# Mutating a nanobody against an Acetobacter PilZ domain-containing protein

Target, a PilZ domain-containing protein from Acetobacter: MEAVALMRTRYDRPRNNQTDSLLQFDSVQPSYEHSHEGMRVRRLRGFDSRTGHFPARIGDQCRLAFSAGGVALSARGATLQDVVRVVYLVKDASKLSSCGSFASDALGANRPATTVLVVEKFDRPEIEIELELIARIPEHALSA

Starting nanobody, numbered sequentially rather than by an antibody scheme: EVQLVESGGGLVQAGGSLRLSCVASGITVEDANLAWYRQPPGNERDWVATIMQWLTVYADSVKGRFTVSRDNAKNTLYLQMNSLEPEDTATYYCWDDDNKIWGQGTLVTVSS

Structure prediction before any mutation:
Amino acid sequence: MEAVALMRTRYDRPRNNQTDSLLQFDSVQPSYEHSHEGMRVRRLRGFDSRTGHFPARIGDQCRLAFSAGGVALSARGATLQDVVRVVYLVKDASKLSSCGSFASDALGANRPATTVLVVEKFDRPEIEIELELIARIPEHALSA
Amino acid sequence: EVQLVESGGGLVQAGGSLRLSCVASGITVEDANLAWYRQPPGNERDWVATIMQWLTVYADSVKGRFTVSRDNAKNTLYLQMNSLEPEDTATYYCWDDDNKIWGQGTLVTVSS
């Protein structure tokens, strides 16, 4: 594990295990928060954008969620290399091993801090994973 | 051929400690997505912990008491079990998620 990966995430079930706070916003589209402290992209879910279909396997959802994250970041002048924290929201943490190679491929040499939140349910039962990305603001985005 | 061989099981008193080993061949433990599972007598296998290059995560029932680690030079995965309870009694298995391979298991018995 590299230096960033040494910030290990505790596996805790959230006390208020509600995905409702993450679903208060409309639809499945990502939401953005931009400040001097960082850029946050929430509600990243791995579905086929043309059909709305969620793949059955958590690994495939993870791959698509990271891809959506990259797109969302690029719209704001950032990339997955700017990510300083990934939040993995999952129903079943035992399935995270299926995400290992996809997360590594998406992040490349970047080793952000990791948080895992175990949730009771999502608004749709087929959802296995949702990501939240916290990224450093690139210099040019600060001047915008 | 991928093989996983667990060892280190045995009888231990409640409150005691035990370290399990999973020696791998056919894969490199440093790069692998590996897990520990356990099967209590008469029950199904339960997930214990997973270790990947970027994350180590534990089941709630063992968090704070169990630690997973690697020895890359020996190509071995470890499970350090502390503050053992009778409910930890089970056959413990190493799992390679990439290749879908189980080890043979090692029995841990925790007496009260």

All structures and binding effects described here are computed predictions, not measurements.

## T50F

The nanobody's T50, in CDR2, rests against S97 in a target helix. With phenylalanine there, the mutant is a poorer predicted binder. The model cannot place it reliably, perhaps because the ring needs more room than the helix leaves.

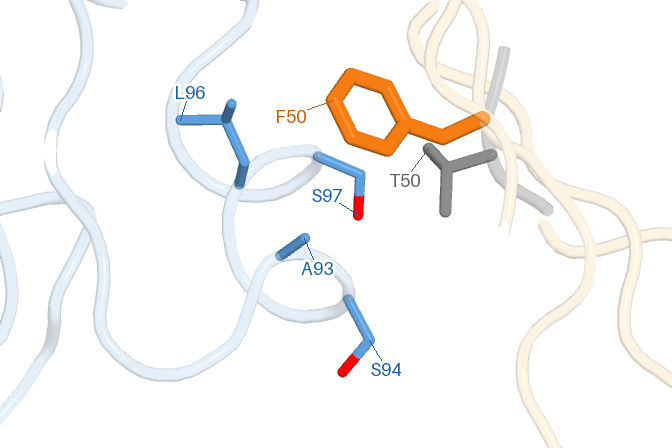
T50F near target A93, S94, L96 and S97, with the old side chain in gray, the new one in orange and target residues in blue. The close-ups each come from a single predicted structure, whose polar contacts are dashed; only those that persist from model to model count as bonds in the text.

## V57H and Y58D

In CDR2, V57 only grazes the target's A93, and Y58 makes no lasting contact. Changing them to histidine and aspartate gives a predicted loss. The binding mode becomes uncertain, and such sparse original contacts do not explain why.

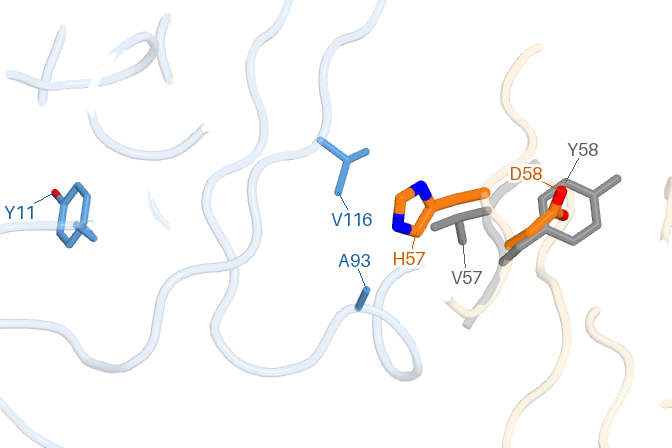
V57H and Y58D with target Y11, A93 and V116.

## W54K

CDR2's W54 lies against the target's Y88, G100 and A103. Trading it for lysine brings a predicted gain, and this mutant becomes the best design so far.

The nanobody shifts, and K54 settles along the target's R111, hydrogen bonding to its backbone. Both residues are positive, so charge attraction is an unlikely reason. A slender, flexible side chain may simply allow a fit that the rigid tryptophan ring prevents.

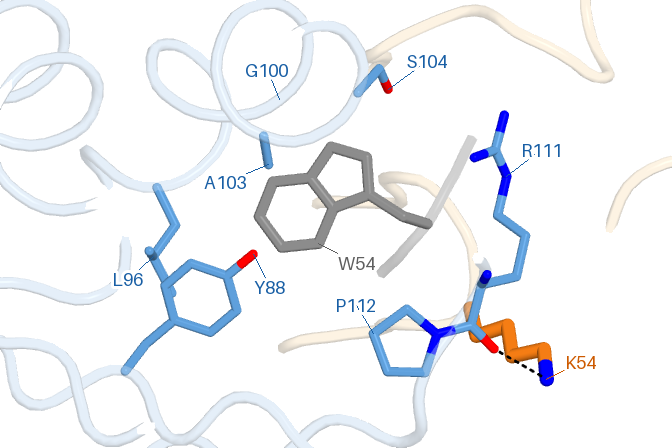
W54K among target Y88, G100, A103 and R111.

## N33I and L55R

N33, in CDR1, touches the target's G100, while CDR2's L55 sits on the target strand residues T114 and V116. Together, isoleucine at 33 and arginine at 55 make a much poorer predicted binder. No dependable complex emerges. Putting a charge on a largely nonpolar patch could be costly, but either mutation may be responsible.

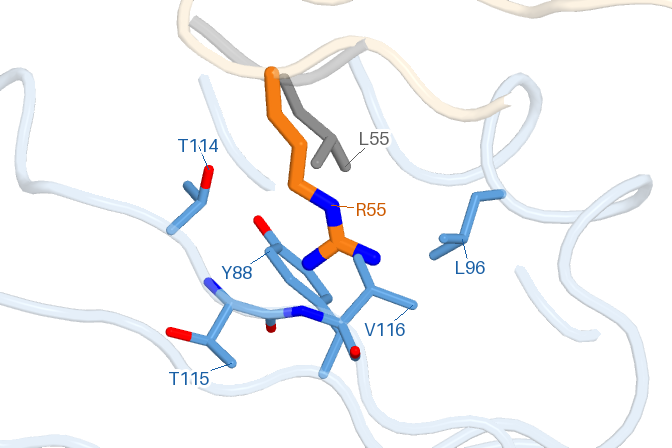
L55R laid onto the earlier design's pose, beside target Y88, T114 and V116.

## N33D

This mutant changes only N33, the neighbor of target G100, to aspartate. The predicted loss is large, and the model no longer settles on a placement. Aspartate has nearly the same shape as asparagine, so the likely trouble is a negative charge, with no hydrogen bond donor, held close to the helix.

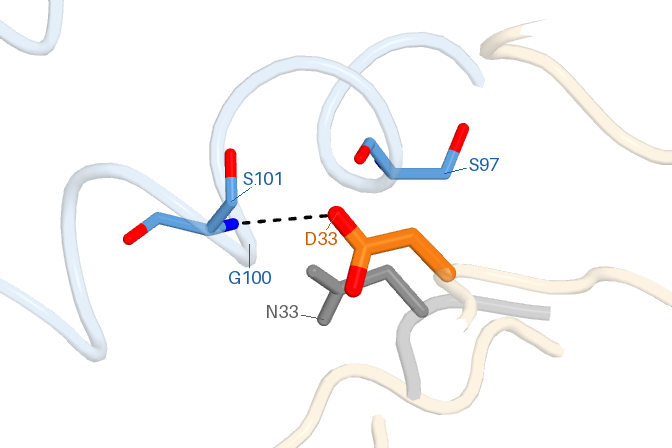
N33D beside target S97, G100 and S101.

## D97Y

The nanobody's D97, in CDR3, touches and hydrogen bonds to the target's S97. Tyrosine in its place makes a far poorer predicted binder. Its position on the target is unresolved, and the long aromatic side chain probably cannot reproduce aspartate's short polar contact.

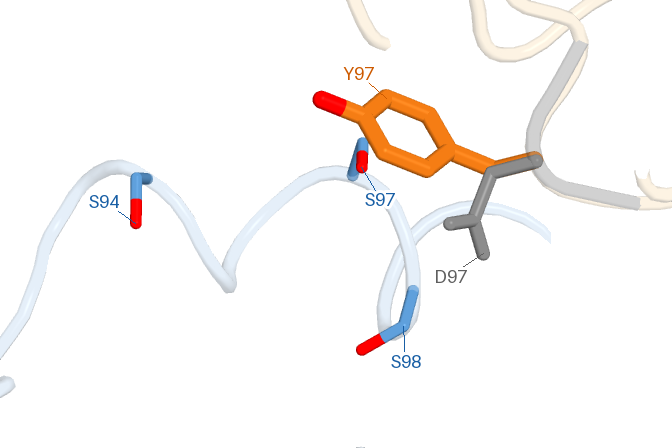
D97Y laid onto the earlier design's pose, near target S94, S97 and S98.

## T50L and D97H

T50 and D97 both meet the target's S97, and here they become leucine and histidine. The result is a large predicted loss, with no trustworthy structure to inspect. Both replacements are bigger, so crowding around the serine is plausible, though their effects cannot be separated.

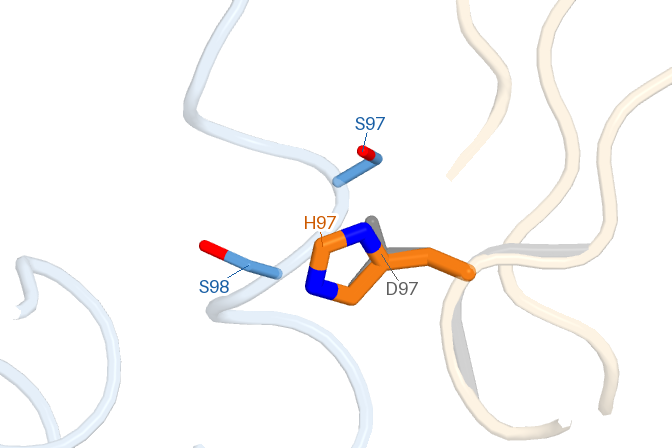
D97H laid onto the earlier design's pose, next to target S97 and S98.

## D97N

Asparagine keeps the size of D97, the hydrogen bond partner of target S97, but removes its charge. This mutant is a poorer predicted binder, though the drop is smaller than with tyrosine. N97 still touches the serine and hydrogen bonds to its backbone. Matching the shape seems to preserve the contact, while the carboxylate apparently adds something an amide cannot.

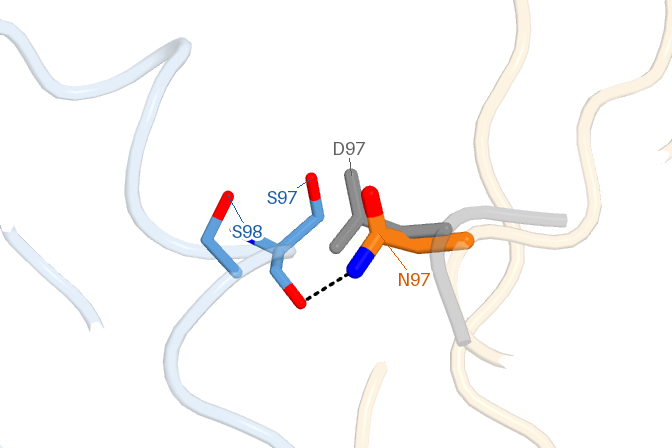
D97N with target S97 and S98.

## M52I and K100E

CDR2's M52 nestles among the target's Y88, L96 and G100, whereas CDR3's K100 has no consistent partner. Mutating them to isoleucine and glutamate leads to a predicted loss and an ill-defined complex. Branched isoleucine may fit less easily than flexible methionine, but the charge reversal could also contribute.

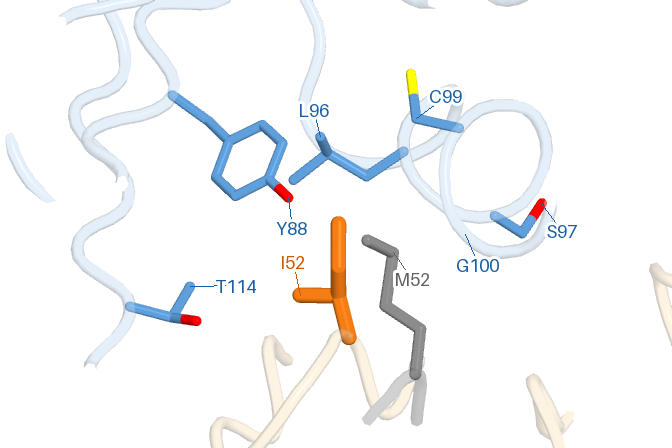
M52I surrounded by target Y88, L96 and G100.

## L55Q

Glutamine replaces L55, which covers the target's T114 and V116. On its own, this produces a large predicted loss. The model finds no convincing arrangement, suggesting that this patch needs a hydrophobic partner and tolerates even a neutral amide badly.

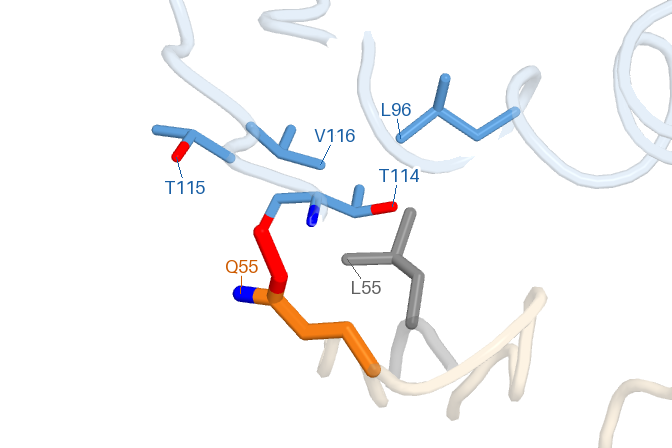
L55Q beside target L96, T114 and V116.

## K54Q

K54 runs along the target's R111 and hydrogen bonds to its backbone. With glutamine instead, predicted binding is essentially unchanged, and the best design so far keeps its lysine.

Q54 still touches R111 without that hydrogen bond, and the nanobody's L55 picks up target Y88. Neither the positive charge nor the bond looks essential, which fits the idea that a slim, flexible side chain is what matters at 54.

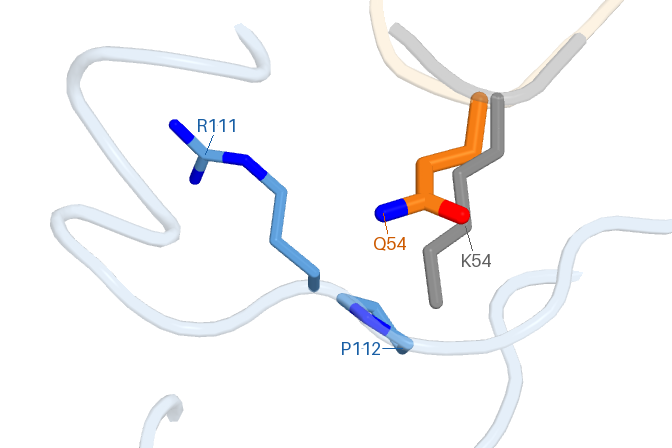
K54Q next to target R111 and P112.

## Q53R and K54W

CDR2's Q53 hydrogen bonds to the target's S104, and both it and K54 lean on target R111. Arginine at 53, combined with a return to tryptophan at 54, makes a poorer predicted binder. Its placement is uncertain. Undoing W54K probably accounts for some of the loss, and R53 may also be repelled by R111.

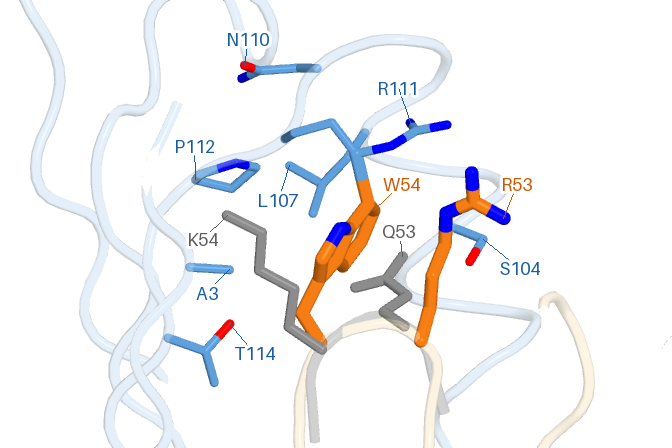
Q53R and K54W near target S104, L107, R111 and P112.

## L55F and Y58L

L55 contacts the target's T114 and V116, while Y58 has no steady hold on the target. Phenylalanine at 55 and leucine at 58 deliver a large predicted gain, and both carry forward in the best design so far.

F55 touches the target's E2, V4, Y88 and T114, whereas L58 only brushes V4 and L6. More of the nanobody now engages the target's N-terminal segment: W47 reaches L6, I51 meets M1, and K54 forms a backbone-to-backbone hydrogen bond with E2. The ring may help hold that segment against CDR2, although this mutant cannot divide the credit between its two mutations.

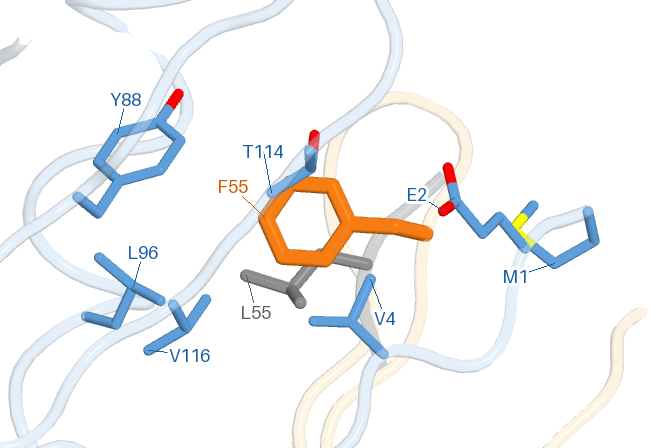
L55F among target E2, V4, Y88, T114 and V116.

## F55V

Valine is a smaller hydrophobic substitute for F55, which spans target E2, V4, Y88 and T114. The mutant is a much poorer predicted binder.

V55 retains only T114, and the N-terminal contacts of W47, I51 and K54 disappear. New contacts from M52 to target Y88 and from V57 to target V116 do not compensate. Since L58 is still present, the extended interface appears to depend on a large side chain at 55.

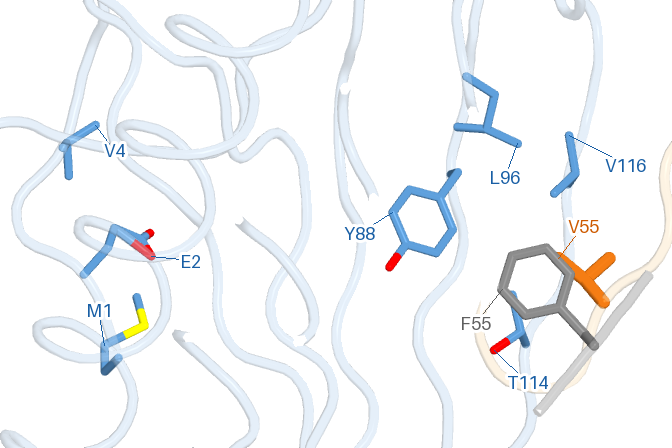
F55V with target E2, V4, Y88 and T114.

## K54W and F55L

K54 hydrogen bonds to the backbones of target E2 and R111, and F55 bridges the target's N-terminal segment with Y88 and T114. Restoring the original tryptophan and leucine causes a large predicted loss, with no reliable binding mode. This is the starting nanobody plus Y58L, so that mutation alone does not reproduce the gains.

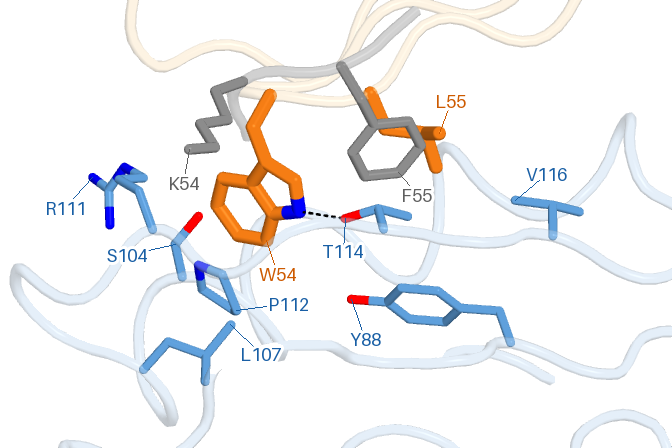
K54W and F55L near target Y88, R111, T114 and V116.

## N33S

N33, which touches the target's G100, is shortened to serine. This is a better predicted binder and takes over as the best design so far.

S33 keeps the G100 contact and adds a hydrogen bond to the backbone of target S97. A small, neutral hydrogen bond donor seems to suit this close approach to the helix, consistent with the loss seen for aspartate.

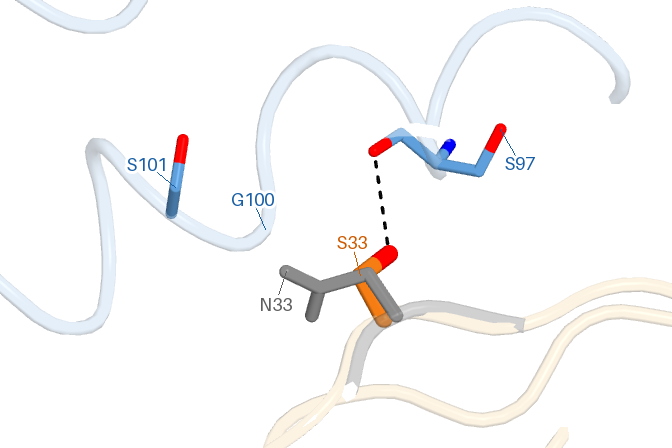
N33S beside target S97, G100 and S101.

## F55N

Asparagine takes the place of F55 and its contacts with target E2, V4, Y88 and T114. A large predicted loss follows, and the complex is no longer well defined. Smaller and polar, asparagine probably offers neither the reach nor the hydrophobic surface this site needs.

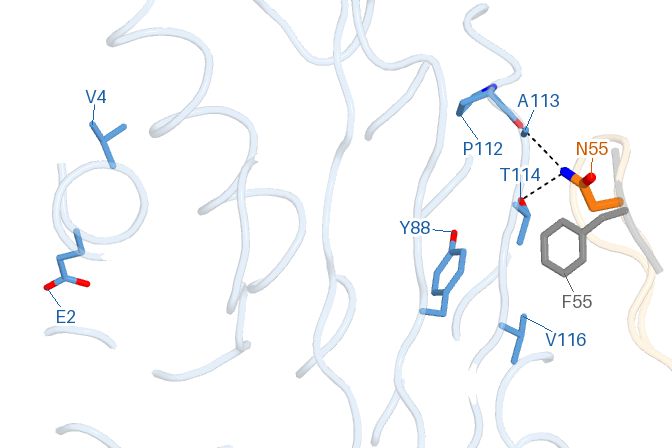
F55N among target E2, V4, Y88 and T114.

## M52F and D98S

M52 now sits against the target's L96, C99 and G100, and CDR3's D98 hydrogen bonds to target S101. With phenylalanine at 52 and serine at 98, the mutant is a far poorer predicted binder.

F52 adds target Y88 to methionine's contacts, but S98 hardly reaches S101. The nanobody shifts, and although F55 gains target V116, the links from W47 to L6, I51 to M1 and Q53 to R111 are lost. The ring may push the interface out of register, the missing hydrogen bond may loosen it, or both.

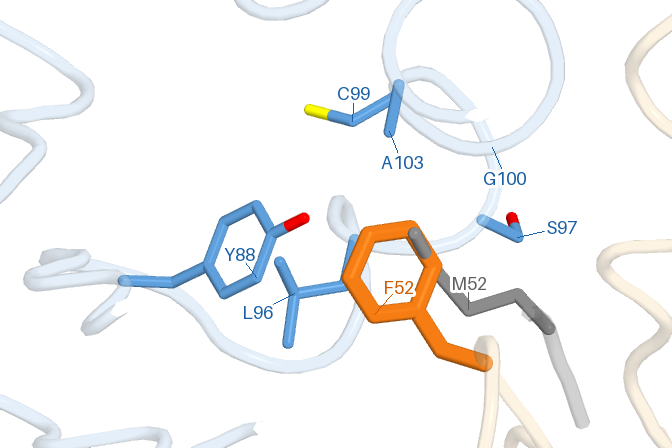
M52F with target Y88, L96, C99 and G100.

## What this target wants from a binder

The best design overall carries N33S, W54K, L55F and Y58L. It is a far better predicted binder than the starting nanobody, with a confidently modelled interface.

Final sequence: EVQLVESGGGLVQAGGSLRLSCVASGITVEDASLAWYRQPPGNERDWVATIMQKFTVLADSVKGRFTVSRDNAKNTLYLQMNSLEPEDTATYYCWDDDNKIWGQGTLVTVSS

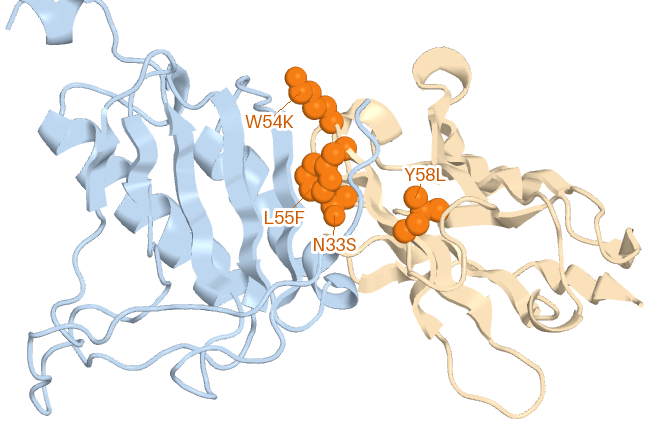
The final complex, with the target in pale blue, the nanobody in pale orange and side chains that differ from the start as orange spheres.

The predictions favor a large hydrophobic side chain at nanobody position 55, where phenylalanine links the target's N-terminal segment to Y88 and T114. Valine, asparagine and glutamine all fare badly there. Around it, W47, I51 and V57 touch the same segment, the backbones of K54 and T56 hydrogen bond to it, and D60 forms a salt bridge with target R8. At 54, flexible lysine or glutamine is preferred to tryptophan beside target R111.

Along the target helix from A93 to S104, the predictions favor compact polar residues: serine at nanobody position 33, threonine at 50 and aspartate at 97. M52, Q53 and D98 also contact this helix and look worth keeping, though each was changed only as part of a pair. The changes to avoid are a negative charge at 33, extra bulk at 50 or 97, loss of the carboxylate at 97, and a small or polar side chain at 55.